The target was the ATP-dependent 23S rRNA helicase DbpA from Gammaproteobacteria.

Target sequence: MIALHTGTPLEWVRATPLAGKATGVVPAAMVTLRIDGGKTDKLRPGDIVGALTGDAGLPAAAIGKIDVFARRSYVAVARGKADAALARLREGKIKNRRFRIQRI

Starting nanobody, numbered sequentially along the chain: QVQLVESGGALVQPGGSLRLSCAASGFTSDDDIYRWYRQAPGKEREWVAGIIKGTGETSYEDSVEGRFTISRDDARNTVYLQMNSLKPEDTAVYYCTKLTFDPDIIRVLEYWGQGTQVTVSS

Backbone model:
């Protein structure tokens, strides 16, 4: 069983036990951050993941959906990590550039 | 399925050099991020270096910057850690990791190798 809506222990990717006839819905565990940059800035999901993770960064499990559009991008992060993620993205960690970042 | 196999760990004298390799298999993406971590006996695992596949952007922990170089051979799907001017403090098990975004399940996945031992001793 694979639970795709949680925000999200690494183990649930393997879907081992029958913990759930009902998938464990983690209510609103993710918040979305908007990045005022996108494909026209040559931004890719990997740039966003790289900025959020690594030395003193968020664990991979805290990162959810990433959408990169022409001029804007969106990343879901675990609610408990939202302030840290926001600060980290604002410090110019994306491609060593500063983008305006908003929580939505 | 993604697998990472580290190699190149050895016993070396202080001041020596080693090159670690991390052979990756499975799907690759320009969004993939490769990192090296290390763990010395009795200590917590610590980040050492990282590289983003598509851009080639690298980063290093302060104590290794200038001595270690992370690189990638795209043709061989292999990540390297060149370690120069080795010190006894660099003694640890070194782990290669890969982070990737899986669009099918819309998640960041983290893969770890088994580790390779580096010992710096007289």
């Amino acid at each position: 069983m694979i639970a795709l809506h949680t925000g999200t222990p690494l183990e649930w990717v393997r879907a081992t036990p029958l913990a759930g006839k009902a998938t464990g819905v983690v209510p609103a565990a993710m918040v979305t951050l908007r990045i005022d940059g996108g494909k026209t800035d040559k931004l890719r999901p990997g740039d966003i993941v790289g900025a959020l993770t690594g030395d003193a960064g968020l664990p991979a499990a805290a990162i959810g959906k990433i959408d990169v559009f022409a001029r804007r991008s969106y990343v879901a992060v675990a609610r408990g990590k939202a302030d840290a993620a926001l600060a980290r993205l604002r410090e110019g960690k994306i491609k060593n550039r500063r983008f305006r970042i908003q929580r939505i | 399925q993604v697998q990472l196999v580290e190699s190149g760990g050895a016993l070396v004298q202080p001041g020596g050099s080693l090159r670690l390799s991390c052979a990756a298999s499975g799907f690759t993406s320009d969004d993939d991020i490769y990192r090296w971590y290390r763990q010395a006996p009795g200590k917590e695992r610590e980040w050492v270096a990282g590289i983003i596949k598509g851009t080639g952007e690298t980063s290093y922990e302060d104590s290794v910057e200038g001595r270690f170089t992370i690189s990638r051979d795209d043709a061989r799907n292999t990540v390297y850690l060149q370690m120069n001017s080795l010190k006894p403090e660099d003694t640890a098990v070194y782990y290669c990791t890969k982070l990737t975004f899986d669009p099918d399940i819309i998640r960041v996945l983290e893969y770890w190798g088994q580790g390779t031992q580096v010992t710096v001793s007289s």

All structures and effects on binding described here were predicted by a model, and none was measured in the laboratory.

## Mutant 1: Asp31Ser + Tyr34Phe

Both substitutions lay in CDR1. Asp31 rested against the target's Arg44, Pro45 and Gly46, forming a salt bridge with the arginine and a hydrogen bond to the glycine backbone, while Tyr34 made no lasting contact. The mutant came out far behind the starting design in the prediction. It could not be placed reliably on the target, plausibly because the aspartate's anchoring was gone, although Tyr34Phe may have contributed.

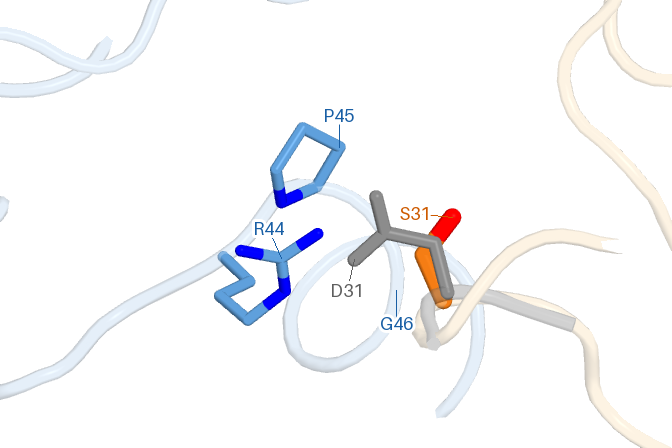
Asp31Ser laid onto the earlier pose, with the old side chain gray, the new one orange, and target Arg44, Pro45 and Gly46 blue. Dashes in these pictures mark polar contacts in a single prediction; the description keeps to bonds found in a majority of the models.

## Mutant 2: Ile106Gly

Ile106, in CDR3, lay against the target's Lys65. Removing its side chain put the mutant far ahead in the prediction, making it the incumbent. The binder shifted, and Gly106 formed a main-chain hydrogen bond with the backbone of Lys65. The binder's Phe101 also reached target Pro45 and Lys65, and its Arg107 bonded to the backbone of target Ala61. Glycine's small size and flexibility probably let the loop approach the target strand.

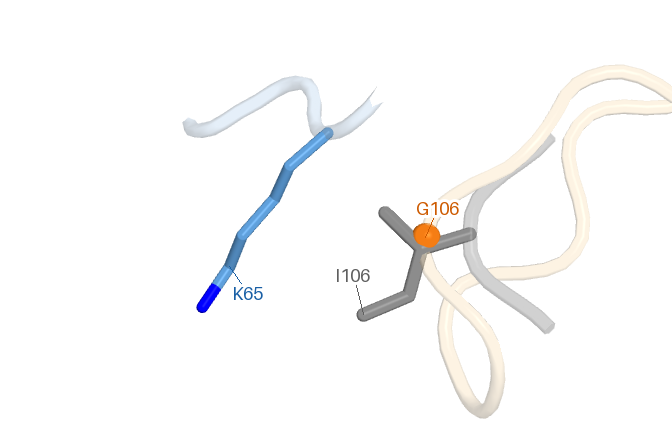
Ile106Gly beside target Lys65.

## Mutant 3: Gly54Ser

The binder's Gly54, in CDR2, had no consistent partner. With serine there, the design came out behind the incumbent. Ser54 only grazed target Arg44 and Asp47, while a shifted pose cost the binder's Arg35 its hydrogen bonds to the backbone of target Gly50 and Thr53, apparently a poor exchange.

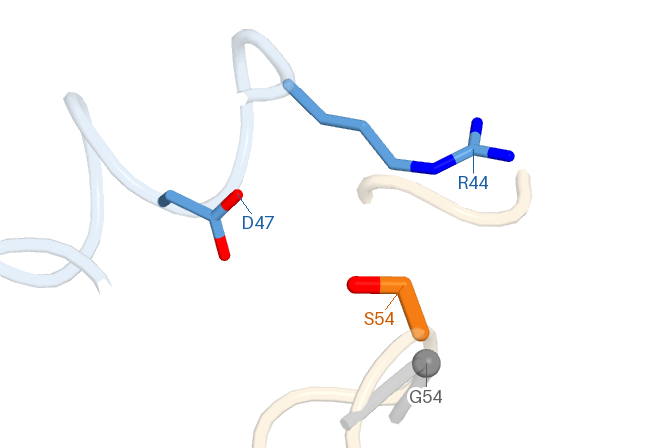
Gly54Ser near target Arg44 and Asp47.

## Mutant 4: Ile33His

Ile33, in CDR1, made a hydrophobic contact with target Val49. The prediction placed the histidine mutant behind. His33 merely brushed target Gly50, the binder moved, and its Arg35 lost the same two backbone bonds. A polar ring seemed less suited to this helix surface than an aliphatic side chain.

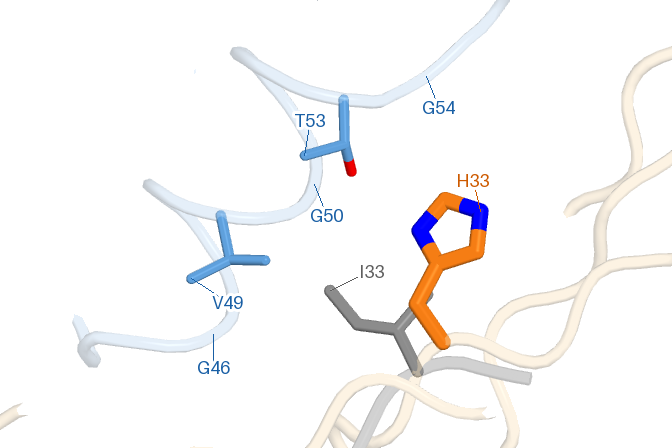
Ile33His with target Gly46, Val49, Gly50 and Thr53.

## Mutant 5: Ile33Thr + Val108Pro

Ile33, the partner of target Val49, was changed together with Val108 in CDR3, which touched target Val49, Ala60 and Ile63. This pair came out behind. Pro108 kept Val49 and Ile63, but Thr33 scarcely reached target Gly50 and Thr53, and in the shifted pose the binder's Arg35 lost hydrogen bonds to both. Lost hydrophobic packing at position 33 was a plausible cause, as with histidine, but was not isolated.

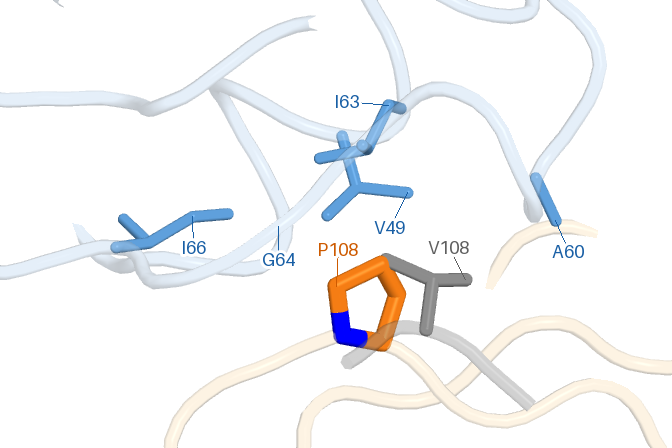
Val108Pro with target Val49, Ala60 and Ile63.

## Mutant 6: Thr55Arg + Arg107Leu

Thr55, in CDR2, lightly touched target Asp47 and Lys95, and Arg107, in CDR3, bonded to the backbone of target Ala61. The mutant fell far behind in the prediction. Arg55 formed a salt bridge with Asp47 but brought its positive charge close to Lys95. Leu107 traded the hydrogen bond for contact with target Gly64 and Lys65, and the pose shifted. Repulsion, the lost bond or both may have outweighed the salt bridge.

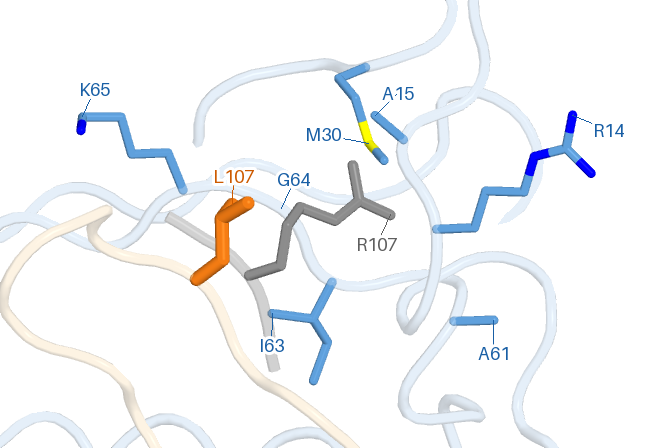
Arg107Leu near target Ala61, Gly64 and Lys65.

## Mutant 7: Phe101Tyr + Val108Pro

Within CDR3, Phe101 lay against target Pro45, Lys65 and Ile66, and Val108 against target Val49, Ala60 and Ile63. The mutant came out ahead, and both substitutions joined Gly106 in the incumbent.

Tyr101 preserved the ring's contacts and added a hydrogen bond to the Ile66 backbone, while Pro108 retained Val49 and Ile63. As the binder resettled, its Leu99 reached Val49, although its Asp31 lost the salt bridge and its Arg107 the backbone bond. The new hydroxyl was a likely source of the gain, but proline's share remained unresolved.

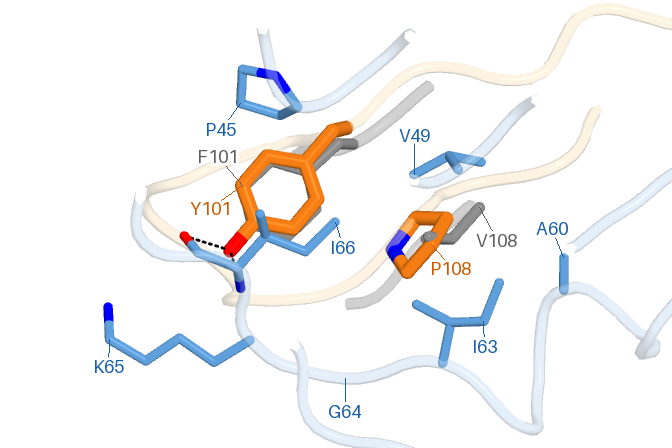
Phe101Tyr + Val108Pro with target Pro45, Val49, Ile63, Lys65 and Ile66.

## Mutant 8: Asp31Leu + Tyr101Ser

Asp31 still touched target Arg44 and bonded to the Gly46 backbone, while Tyr101 spanned target Pro45, Lys65 and Ile66. Replacing both left the design far behind in the prediction. No dependable pose emerged, perhaps because hydrogen bonding and aromatic packing had been removed together.

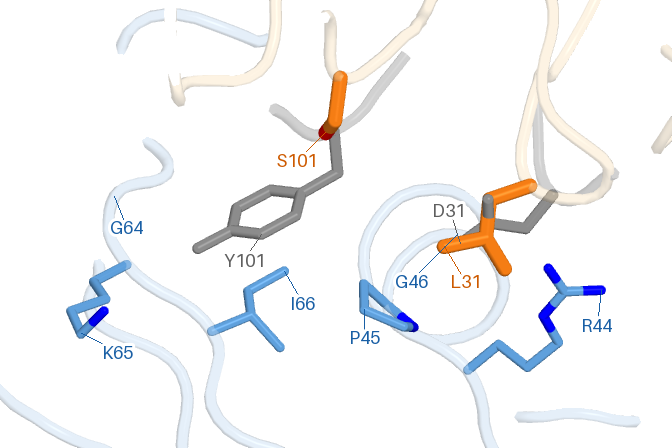
Asp31Leu + Tyr101Ser laid onto the earlier pose, near target Arg44, Pro45, Gly46, Lys65 and Ile66.

## Mutant 9: Thr55Trp + Leu99Ile

Thr55 only skimmed target Lys95, and Leu99, in CDR3, contacted target Val49, Thr53 and Ala60. The pair came out ahead and was carried into the incumbent. Trp55 settled against Lys95, whereas Ile99 kept only Thr53. A broad, uncharged ring can lie along a lysine without the repulsion that arginine risks, which may explain the gain, though neither substitution was tested alone.

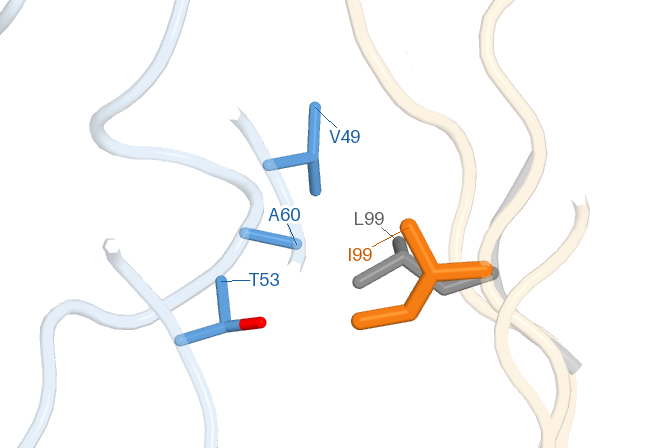
Leu99Ile with target Val49, Thr53 and Ala60.

## Mutant 10: Arg35Thr + Tyr101Trp

Arg35, in CDR1, bonded to the backbone of target Gly50 and Thr53 and to the Thr53 side chain, and also touched target Gly54. Tyr101 engaged target Pro45, Lys65 and Ile66. In the prediction, the mutant finished far behind. Thr35 had no stable contact, and Trp101 kept Pro45 and Ile66 but lost Lys65 and the bond to Ile66. The missing hydrogen bonds at both sites offered a likely explanation.

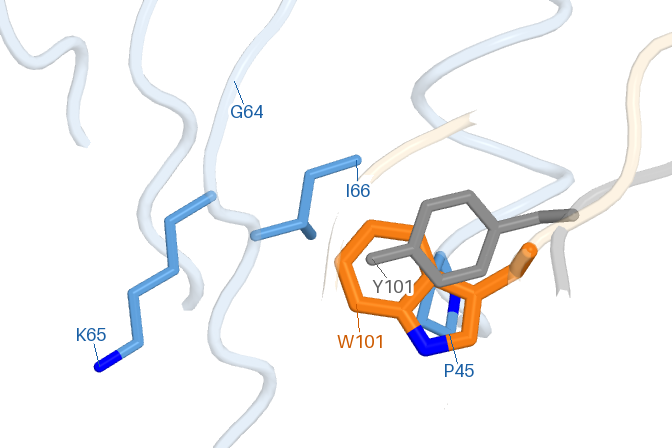
Tyr101Trp with target Pro45, Lys65 and Ile66.

## Mutant 11: Tyr101Arg

Here Tyr101, with its packing and its bond to target Ile66, was replaced alone. The mutant came out behind. Arg101 touched only target Pro45, and the binder's Ile33 and Arg35 also lost contacts. A flexible, charged chain apparently could not stand in for the ring and its hydroxyl.

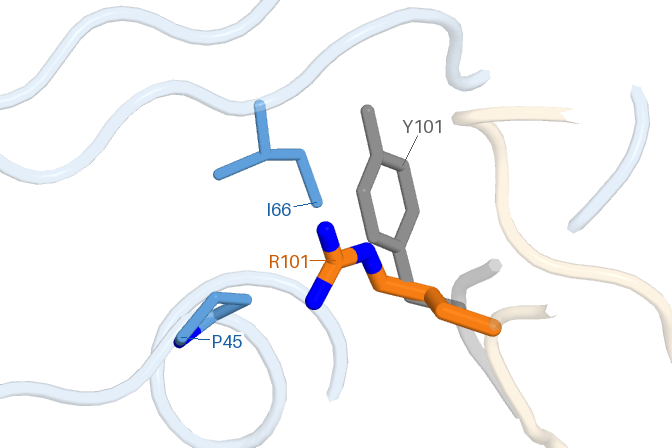
Tyr101Arg near target Pro45 and Ile66, with the old binder laid onto the new pose.

## Mutant 12: Ile33Phe + Arg35Leu

Ile33 now covered target Gly46, Val49 and Gly50, beside Arg35's bonds to target Gly50 and Thr53. The prediction put this mutant behind. Phe33 met Gly50 and Thr53 but left Val49, and Leu35 just brushed target Gly54. Added hydrophobic surface seemingly could not compensate for the lost hydrogen bonds and Val49 contact.

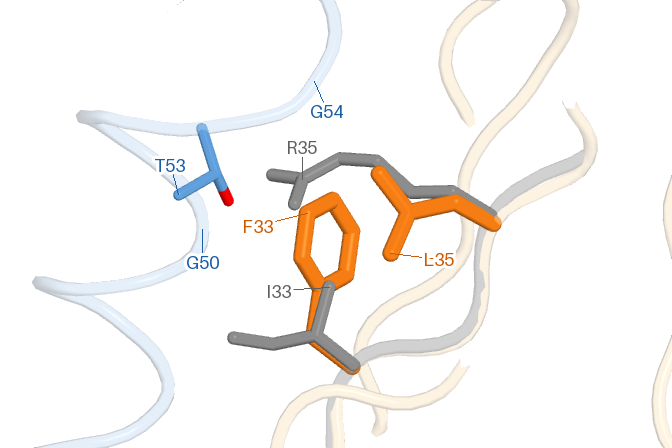
Ile33Phe + Arg35Leu near target Gly50, Thr53 and Gly54, with the old binder laid onto the new pose.

## Mutant 13: Ser29Gln

Ser29, in CDR1, made no persistent contact with the target. The mutant came out about level with the incumbent and was not retained. Gln29 found no partner either, suggesting that this position contributed little to recognition.

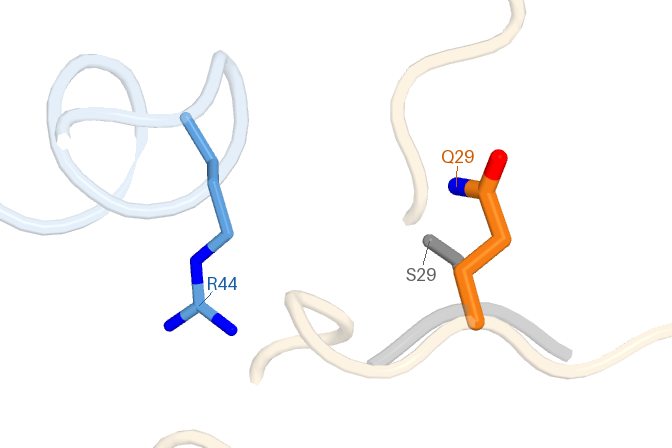
Ser29Gln shown with target Arg44.

## Mutant 14: Asp31Trp + Arg107Gln

Asp31 touched target Arg44 and bonded to target Gly46, while Arg107 rested on target Gly64. Together the substitutions came out behind. Gln107 kept Gly64, but Trp31 lay across target Pro45, Gly46 and Val49 without the hydrogen bond. The pose shifted, and the binder's Tyr101 lost target Pro45 and Lys65, possibly through crowding by the tryptophan.

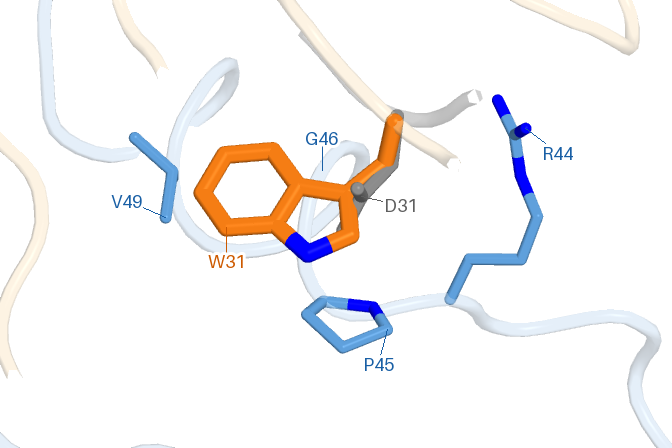
Asp31Trp near target Arg44, Pro45, Gly46 and Val49, with the old binder laid onto the new pose.

## Mutant 15: Asp31Thr

Asp31, the partner of target Arg44 and Gly46, was next changed on its own. Threonine left the design behind in the prediction. It touched both residues but lacked the bond to the Gly46 backbone, and the binder moved, losing some of its Arg35 hydrogen bonds. The aspartate's bond probably helped hold CDR1 in register.

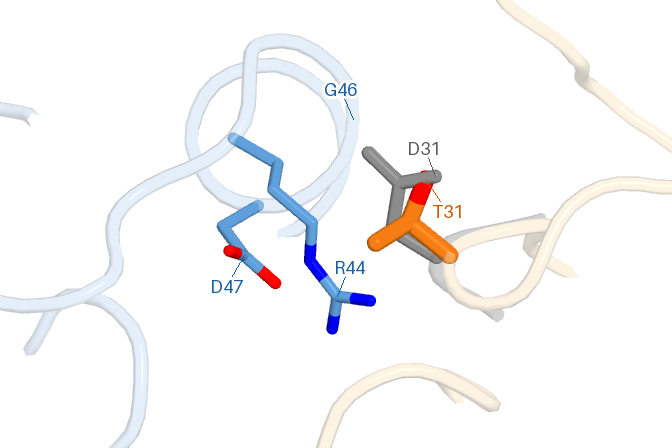
Asp31Thr near target Arg44, Gly46 and Asp47, with the old binder laid onto the new pose.

## Mutant 16: Arg35Lys + Tyr101Val

Arg35 bonded to target Gly50 and Thr53, and Tyr101 contacted target Pro45, Lys65 and Ile66. This mutant came out behind the incumbent. Of the arginine's hydrogen bonds, Lys35 preserved only that to the Thr53 backbone, and Val101 reached only Pro45. Lysine kept the charge but not arginine's branched array of donors, and either this or the missing ring could have been responsible.

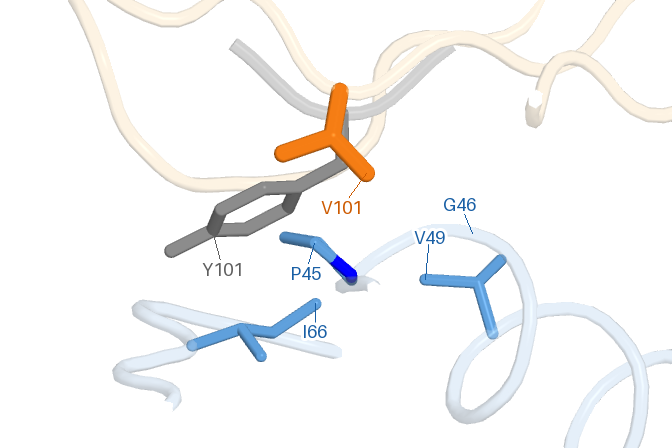
Tyr101Val near target Pro45, Val49 and Ile66, with the old binder laid onto the new pose.

## The final design

The best design was mutant 9, which carried Thr55Trp + Leu99Ile + Phe101Tyr + Ile106Gly + Val108Pro and came out far ahead of the start, with a confidently predicted interface.

Final sequence: QVQLVESGGALVQPGGSLRLSCAASGFTSDDDIYRWYRQAPGKEREWVAGIIKGWGETSYEDSVEGRFTISRDDARNTVYLQMNSLKPEDTAVYYCTKITYDPDIGRPLEYWGQGTQVTVSS

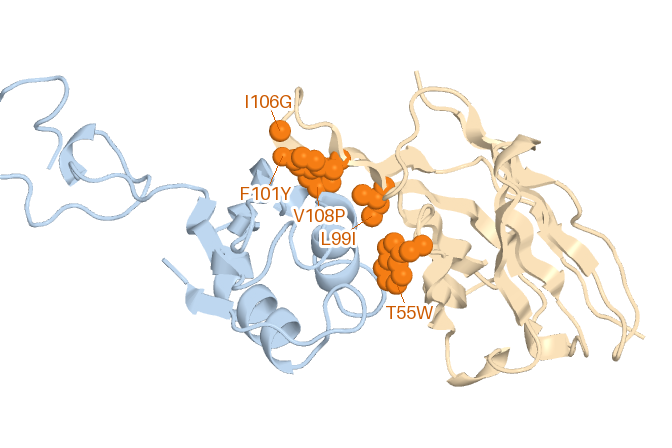
The final complex, with the target pale blue, the binder pale orange and the side chains that differ from the start as orange spheres.

The predictions favored a binder that hydrogen-bonded to the target's exposed backbone and packed closely around those bonds. In CDR1, that meant aspartate at 31 for target Gly46, isoleucine at 33 for target Val49, and arginine at 35 for target Gly50 and Thr53, although Arg35 was never changed alone. In CDR3, glycine at 106, paired with the backbone of target Lys65, gave the only gain traceable to a single substitution, and tyrosine at 101 combined ring packing with a bond to target Ile66. Proline at 108 against target Val49 and Ile63, isoleucine at 99 against target Thr53, and tryptophan at 55 against target Lys95 each arrived as part of a favorable pair.

The predictions disfavored designs that gave up the hydrogen bonds of binder positions 31, 35 or 101, placed polar or aromatic residues at 33, or added serine at 54. Positive charge beside target Lys95 was also suspect. Added bulk appeared most useful where it gained a contact and left the existing backbone bonds intact.